# A nanobody against a DinB family protein

An arginine on one helix of the target, a DinB family protein from a Saprospiraceae bacterium, meets two of the starting nanobody's loops at once. All structures and binding effects here are inferred by computation, not observed in experiments.

Target: MHEKDQIIALLKNTVDGSPWYGKSISNTLRDVPIGKALLRLGGSYNIVELVHHMLAWRRYGIRILETGQHEEVPEHINFPTIEVMMMEEWDELILAFKETQEKLIETIEKNQRDLNASPDNKPYTYSQILRGVIHHDIYHTGQINLLTKFL

Starting nanobody: QVQLVESGGGLVQAGGSLRLSCAASRRIDSYMPVAWFRQAPGKEREFVAKIGVSGTSTTYGDSVKGRFTISRDKGKNTVYLQMDSLKPEDTAVYYCAASELVGPLERPEDYDYWGQGTQVTVSS

The two are predicted to dock like this:
């Protein structure tokens, strides 16, 4: 089994499957209404901001695999402050996340780079970056699940 | 590192129509909200229209509502601005822009990627 097939399988299971460690991202977001998604537990990020943050780093993974070059994620994209959002815009954000999943998988499938090489002389390989995106998604999905229980 | 390319600008008589196209050079652009802005000489960039990721959420500036229609073809990674009933006041450079964020997005600073612009000139 090629390493890219293993990474794609992990992405699919984490987003839409039945992961052994908890809820998939899709199941986590499915029934979160915009009113709850904008609430904060103390000084926390809200769920809208966390989804944008996850989306930003998925797009980073796509971009670095396509170009081989590290590009900073600007702060307003990485950690946006979002106090107001309508239900329609929340649905659009969830759709953007789902479509980014499809594009990330397509990018990995079409990839011609050696996954054991490193982009832009960084100390990490493309493989480590892509697996890092998966770990990052899981990390923040856990935060979202906890927030939905207390809000 | 998203590149947007506008096309379809030109010279048209008042009352005429034009269709602008905004093609994205990379796939991820088709998942972002896209807007058209315009800038007449000596003026600031003015919001014209926005379309959401799905292609069903649209917003229009007051000066173009009822005359302009924004649409999206996700299969071609292209956003269109159909401009009908054109007036000399619509003369401007038209820019398409995309944002990595989702929201109201009616200000130029809300957008992360910009095309080079296409000139629209409406003669009386």
């Amino acid at each position: 089994m090629h390493e890219k097939d293993q990474i794609i399988a992990l992405l699919k299971n984490t987003v839409d499957g039945s992961p052994w460690y908890g809820k998939s991202i899709s199941n986590t977001l499915r029934d979160v209404p915009i009113g709850k998604a904008l609430l904060r537990l103390g000084g926390s990020y809200n769920i809208v901001e966390l989804v944008h943050h996850m989306l930003a780093w998925r797009r980073y993974g796509i971009r670095i695999l396509e170009t081989g070059q590290h590009e900073e994620v600007p702060e307003h994209i990485n950690f946006p402050t979002i106090e107001v959002m309508m239900m329609e815009e929340w649905d659009e954000l969830i759709l953007a996340f789902k479509e980014t999943q499809e594009k990330l998988i397509e990018t990995i499938e079409k990839n011609q780079r050696d996954l054991n090489a490193s982009p832009d002389n960084k100390p990490y390989t493309y493989s480590q970056i892509l697996r890092g995106v998966i770990h990052h998604d899981i990390y923040h999905t856990g935060q979202i699940n906890l927030l939905t229980k207390f809000l | 590192q998203v590149q947007l390319v506008e096309s379809g600008g030109g010279l048209v008589q008042a009352g005429g129509s034009l269709r602008l196209s905004c093609a994205a050079s990379r796939r991820i652009d088709s998942y972002m909200p896209v807007a058209w802005f315009r800038q007449a000489p000596g003026k600031e960039r003015e919001f014209v229209a926005k379309i959401g990721v799905s292609g069903t959420s649209t917003t229009y500036g007051d000066s173009v509502k009822g005359r302009f229609t924004i649409s999206r073809d996700k299969g071609k990674n292209t956003v269109y601005l159909q401009m009908d009933s054109l007036k000399p006041e619509d003369t401007a450079v038209y820019y398409c822009a995309a944002s990595e964020l989702v929201g109201p997005l009616e200000r130029p600073e809300d957008y992360d990627y910009w095309g080079q612009g296409t000139q629209v000139t409406v003669s009386s």

Numbering runs sequentially along each chain, not by an antibody scheme. That arginine, target R59, touches CDR1 and CDR3, while CDR2 lies against target E92. Each candidate modifies the template, the best design so far. All substitutions are in the binder.

## S30R/S57L/V102I

Problem: S30 in CDR1 grazes target E99, and S57 in CDR2 grazes target E88 and E92. V102 in CDR3 packs against target M85, E89 and L93. Does S30R/S57L/V102I impair binding?

Solution: No, predicted binding improves, and this becomes the template. R30 still only grazes target E99, but L57 packs against target E88, E89 and E92, and I102 adds E92. The larger aliphatic side chains probably cover the glutamates' carbon stems.

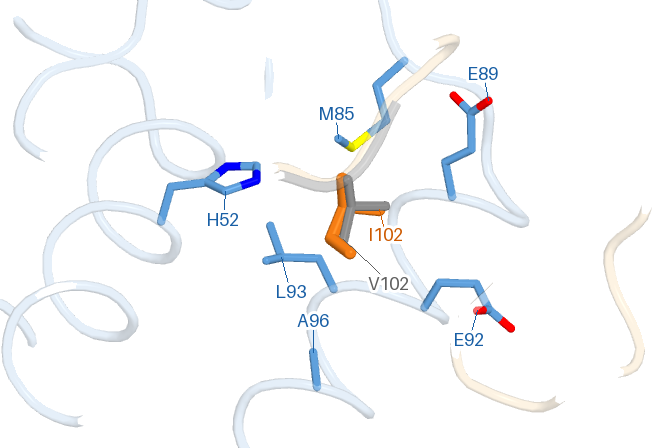
V102I near target M85, E89, E92 and L93, with the old side chain gray, the new one orange and target residues blue. Only one of the repeated predictions is pictured each time, with dashes for its possible hydrogen bonds; only those that persist from model to model count as bonds in the text.

## Y31W/S54R

Problem: Y31 in CDR1 rests on target E99 and T100, and S54 in CDR2 hydrogen-bonds to target E92. Would Y31W/S54R bind less well than the template?

Solution: No, it is predicted to bind about as well, and the template stays. W31 adds target R59 and K103, while R54 keeps only the backbone bond to target E92 and packs there and on L95. Gains and losses may cancel.

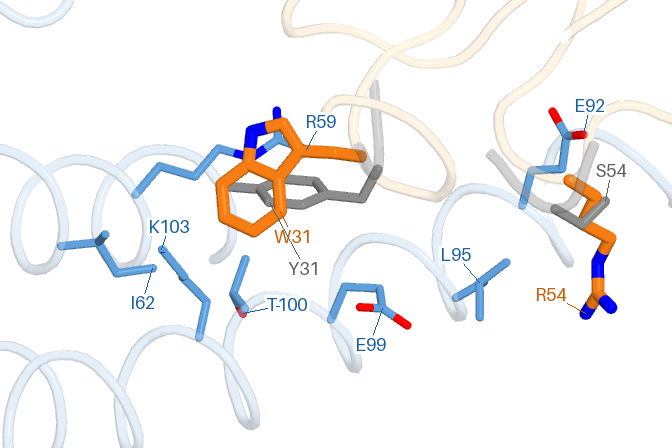
Y31W/S54R with target R59, E92, L95 and E99.

## R27Y/Y31R/L57Q

Problem: R27 in CDR1 has no steady partner, Y31 rests on target E99 and T100, and L57 covers target E88, E89 and E92. Does R27Y/Y31R/L57Q weaken or strengthen binding?

Solution: It weakens predicted binding and is dropped. Y27 makes only glancing contact, R31 adds target R59 and K103, and Q57 loses target E89. Polar glutamine may cover this patch less well than leucine.

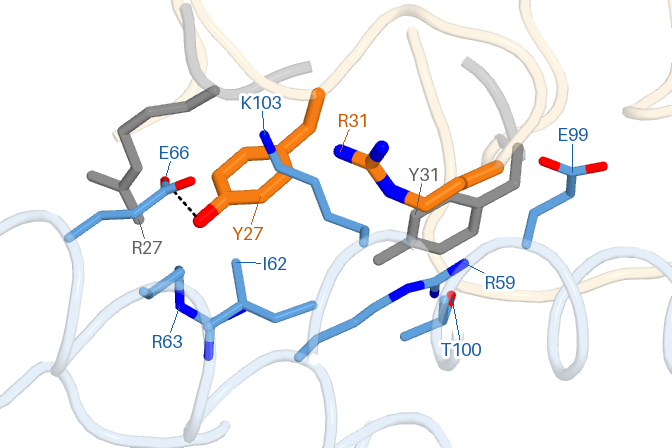
Y31R/R27Y with target R59, R63, E66 and E99.

## R30K/I102L/P104W

Problem: R30 grazes target E99, I102 contacts target M85, E89, E92 and L93, and P104 in CDR3 brushes target V84 and E89. Does R30K/I102L/P104W impair binding?

Solution: Yes, severely in the prediction, so the template stays. K30 changes little and W104 reaches target M86, but L102 loses target M85 and E89. Branching near the backbone may suit position 102, and removing proline may loosen the loop.

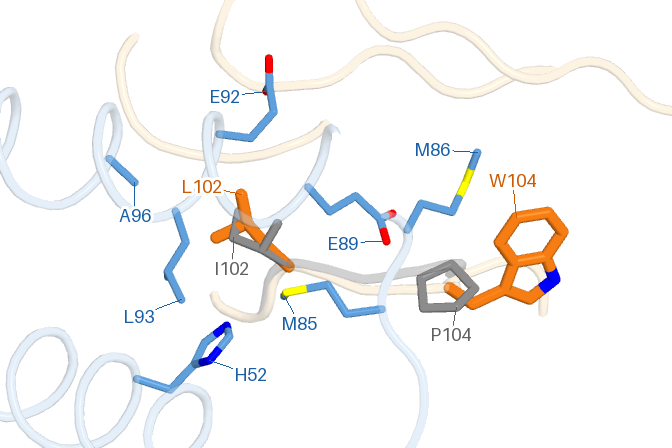
I102L/P104W with target M85, M86, E89 and L93.

## G52N/V53L/L57D

Problem: In CDR2, G52 grazes target E92, V53 packs against target L95 and A96, and L57 covers three target glutamates. Would G52N/V53L/L57D bind less well?

Solution: Yes, far less well by prediction, and it is discarded. No reliable binding arrangement emerges, so any explanation is tentative, but D57 would bring negative charge to an acidic patch.

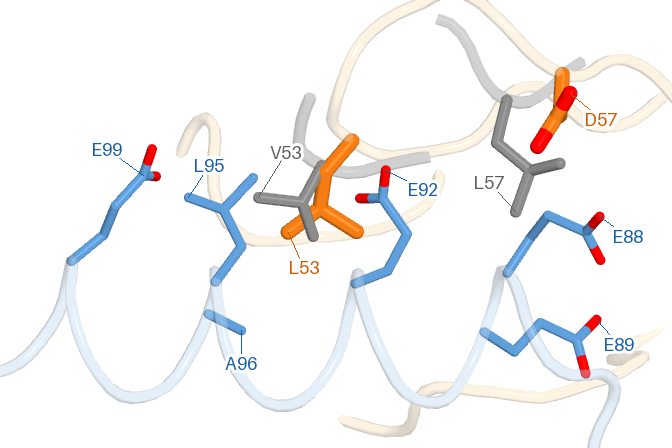
V53L/L57D with target E88, E89, E92 and L95.

## R30K/S54T/G103D

Problem: R30 grazes target E99, S54 hydrogen-bonds to target E92, and G103 in CDR3 brushes target M85 and E89. Does R30K/S54T/G103D weaken or strengthen binding?

Solution: Predicted binding weakens sharply, and the template stays. K30 has no steady contact, and T54 keeps the hydrogen bonds. D103 sits against target E89, which loses its salt bridge to binder K50, so charge repulsion is a likely cause.

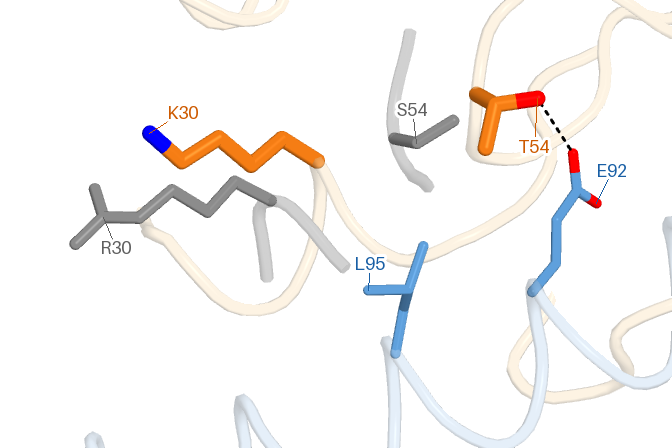
S54T/R30K with target E92 and L95.

## Y31P/M32L/T56R

Problem: In CDR1, Y31 rests on target E99 and T100, and M32 on target R59. T56 in CDR2 grazes target E92. Does Y31P/M32L/T56R impair binding?

Solution: Yes, modelled binding is impaired, and the candidate is dropped. P31 keeps only target E99, while L32 and R56 lack steady partners. Binder E100 loses its backbone bond to target R59 and its salt bridge to R63, suggesting a looser hold on that helix.

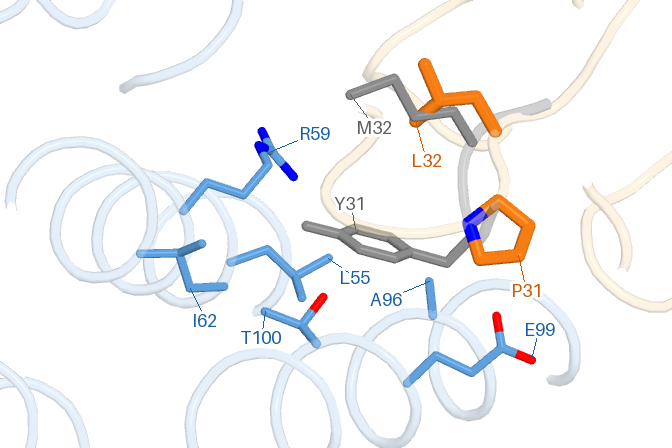
Y31P/M32L with target R59, E99 and T100.

## Y31P/V53I

Problem: Y31 touches target E99 and T100, and V53 touches target L95 and A96. Would Y31P/V53I bind less well?

Solution: No, about as well by computation, and the template stays. P31 merely grazes target E99, while I53 keeps valine's contacts and adds packing on target E92. Binder E100 loses its salt bridges to target R59 and R63, so contacts do not fully explain the tie.

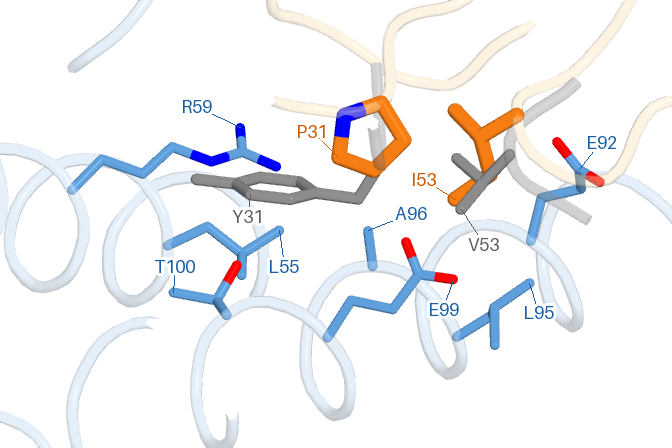
V53I/Y31P with target E92, L95, A96 and E99.

## R30Y/V53R/G103R

Problem: R30 grazes target E99, V53 sits on target L95 and A96, and G103 brushes target M85 and E89. Does R30Y/V53R/G103R weaken or strengthen binding?

Solution: It greatly weakens predicted binding and is discarded. Y30 finds no steady partner, although R53 forms salt bridges with target E92 and E99, and R103 with target E89. R53 loses target L95, and the new bridges may not repay placing a long, charged side chain on a hydrophobic spot.

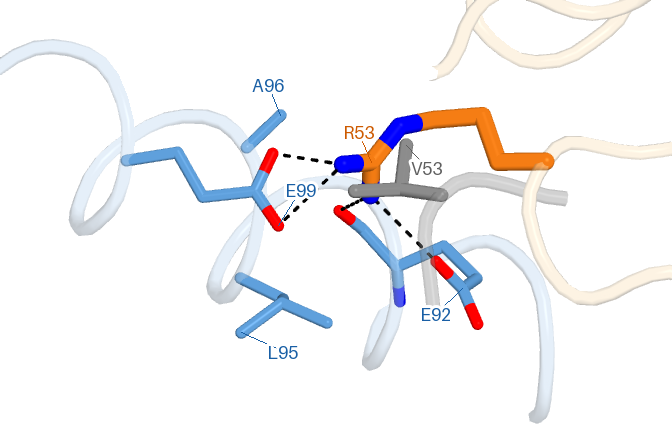
V53R with target E92, L95, A96 and E99.

## V53A/L101F

Problem: V53 packs against target L95 and A96, and L101 in CDR3 against target H52 and P80. Does V53A/L101F impair binding?

Solution: Yes, the predicted loss is large, and the template stays. F101 adds target H76 and I77, but A53 retains only its backbone bond to target E92. Alanine is probably too short, though the phenyl ring could also displace CDR3.

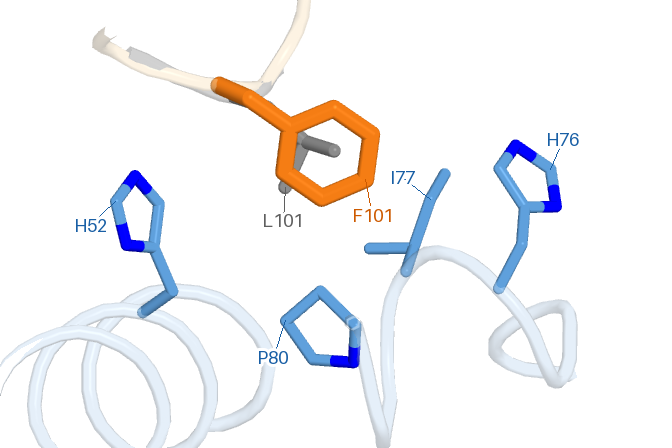
L101F with target H52, H76, I77 and P80.

## V34A/G103R/E106L

Problem: V34 in CDR1 and E106 in CDR3 have no steady target contacts, and G103 brushes target M85 and E89. Would V34A/G103R/E106L bind less well?

Solution: No, predicted binding is about equal, and the template stays. A34 and L106 remain without partners, and R103 only skims target T81, I82, V84 and E89. This loop edge seems to have room for arginine.

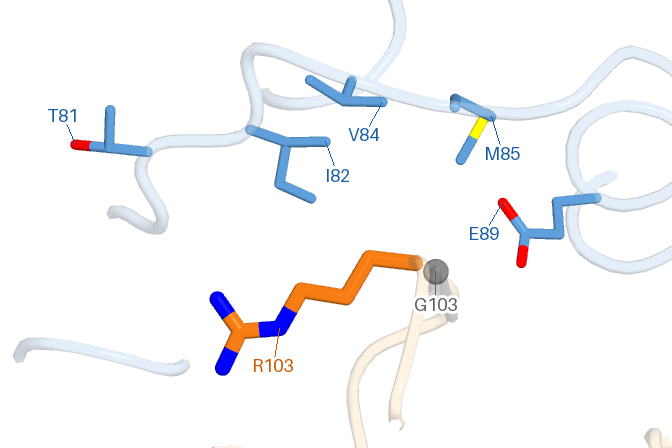
G103R with target T81, I82, V84 and E89.

## V53I/L57D/G103R

Problem: V53 contacts target L95 and A96, L57 covers target E88, E89 and E92, and G103 brushes target M85 and E89. Does V53I/L57D/G103R weaken or strengthen binding?

Solution: It weakens predicted binding drastically, yields no dependable placement, and is dropped. V53I and G103R each appeared in a candidate that matched the template, so suspicion falls on D57 and repulsion from the glutamates.

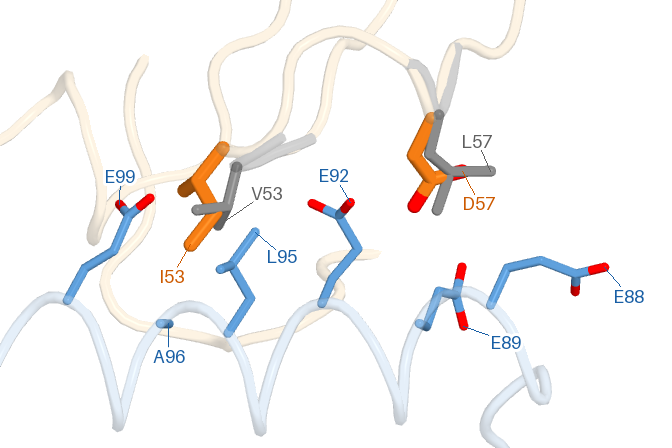
V53I/L57D laid onto the template's pose, with target E88, E89, E92 and L95.

## R30T/Y31P

Problem: R30 grazes target E99, and Y31 rests on target E99 and T100. Does R30T/Y31P impair binding?

Solution: No, modelled binding improves, and this becomes the template. T30 hydrogen-bonds to target R59 and packs on R59 and T100, while P31 bonds to R59 through its backbone. Y31P brought no gain in its earlier combinations, so threonine, alone or with proline, probably seats CDR1 better.

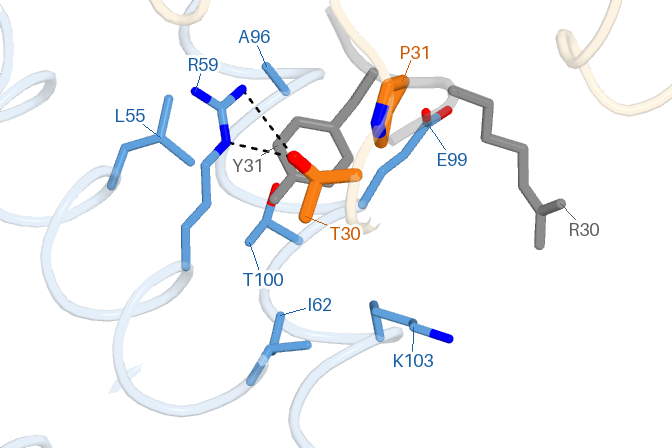
Y31P/R30T with target R59, E99 and T100.

## D29F/E100Q/D112I

Problem: D29 in CDR1 lies near the like-charged target E66. In CDR3, E100 forms salt bridges with target R59 and R63, and D112 hydrogen-bonds to target H76. Would D29F/E100Q/D112I bind less well?

Solution: Yes, far less well in the prediction, and the template stays. F29 packs against target I62, R63 and E66, but Q100 loses both bridges, and I112 trades its hydrogen bond for packing on target I77. Removing two acids from this basic region probably outweighs the packing gained.

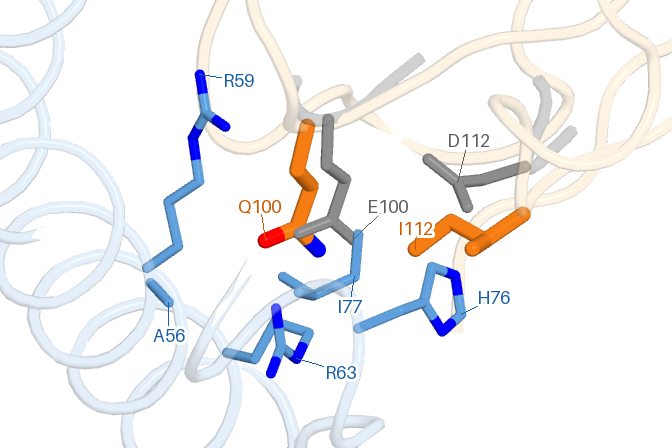
E100Q/D112I with target R59, R63, H76 and I77.

## D29V/M32L/G103R

Problem: D29 lies near target E66, M32 packs against target R59, and G103 brushes target M85 and E89. Does D29V/M32L/G103R weaken or strengthen binding?

Solution: It strengthens predicted binding and becomes the template. V29 packs against target R59, I62 and R63, L32 only grazes R59, and R103 rests on target I82. Replacing a repelled charge with hydrophobic contact plausibly helps, though no substitution is tested alone.

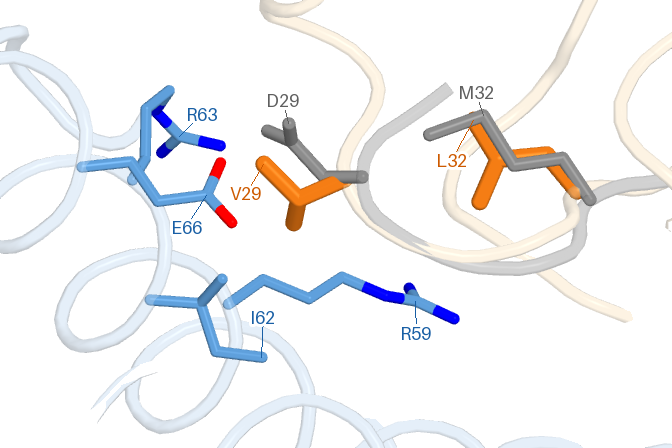
D29V/M32L with target R59, I62, R63 and E66.

## The final design

The best design carries D29V/S30T/Y31P/M32L/S57L/V102I/G103R relative to the start. It is predicted to bind far better, with a confidently modelled interface.

Final sequence: QVQLVESGGGLVQAGGSLRLSCAASRRIVTPLPVAWFRQAPGKEREFVAKIGVSGTLTTYGDSVKGRFTISRDKGKNTVYLQMDSLKPEDTAVYYCAASELIRPLERPEDYDYWGQGTQVTVSS

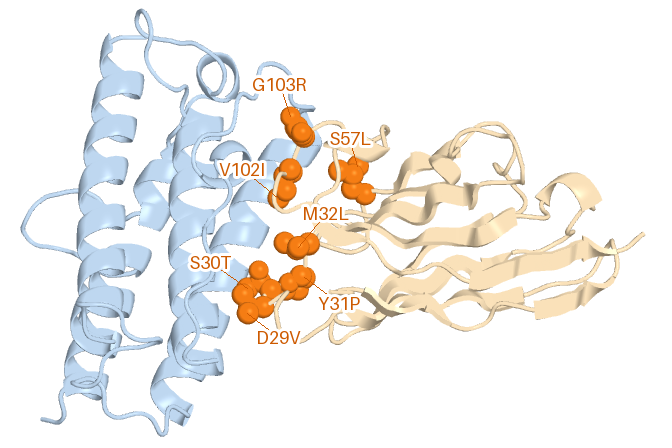
The final complex, with the target pale blue, the binder pale orange and side chains that differ from the start as orange spheres.

## What this target wants

Around target R59, the predictions favor a compact CDR1, with hydrophobic V29, hydrogen-bonding T30 and P31. They also favor keeping binder E100 acidic opposite target R59, and binder D112 bonded to target H76.

Along the helix bearing target E92, they favor valine or isoleucine at binder position 53, a small hydrogen-bonding side chain at 54, and leucine at 57. In CDR3, L101 covers target H52 and P80, and I102 packs against target E89, E92 and L93.

The predictions disfavor acids at binder positions 57 and 103, and alanine or arginine at 53. Because the substitutions come in groups, these preferences are inferences, and extra contacts or salt bridges do not by themselves ensure better predicted binding.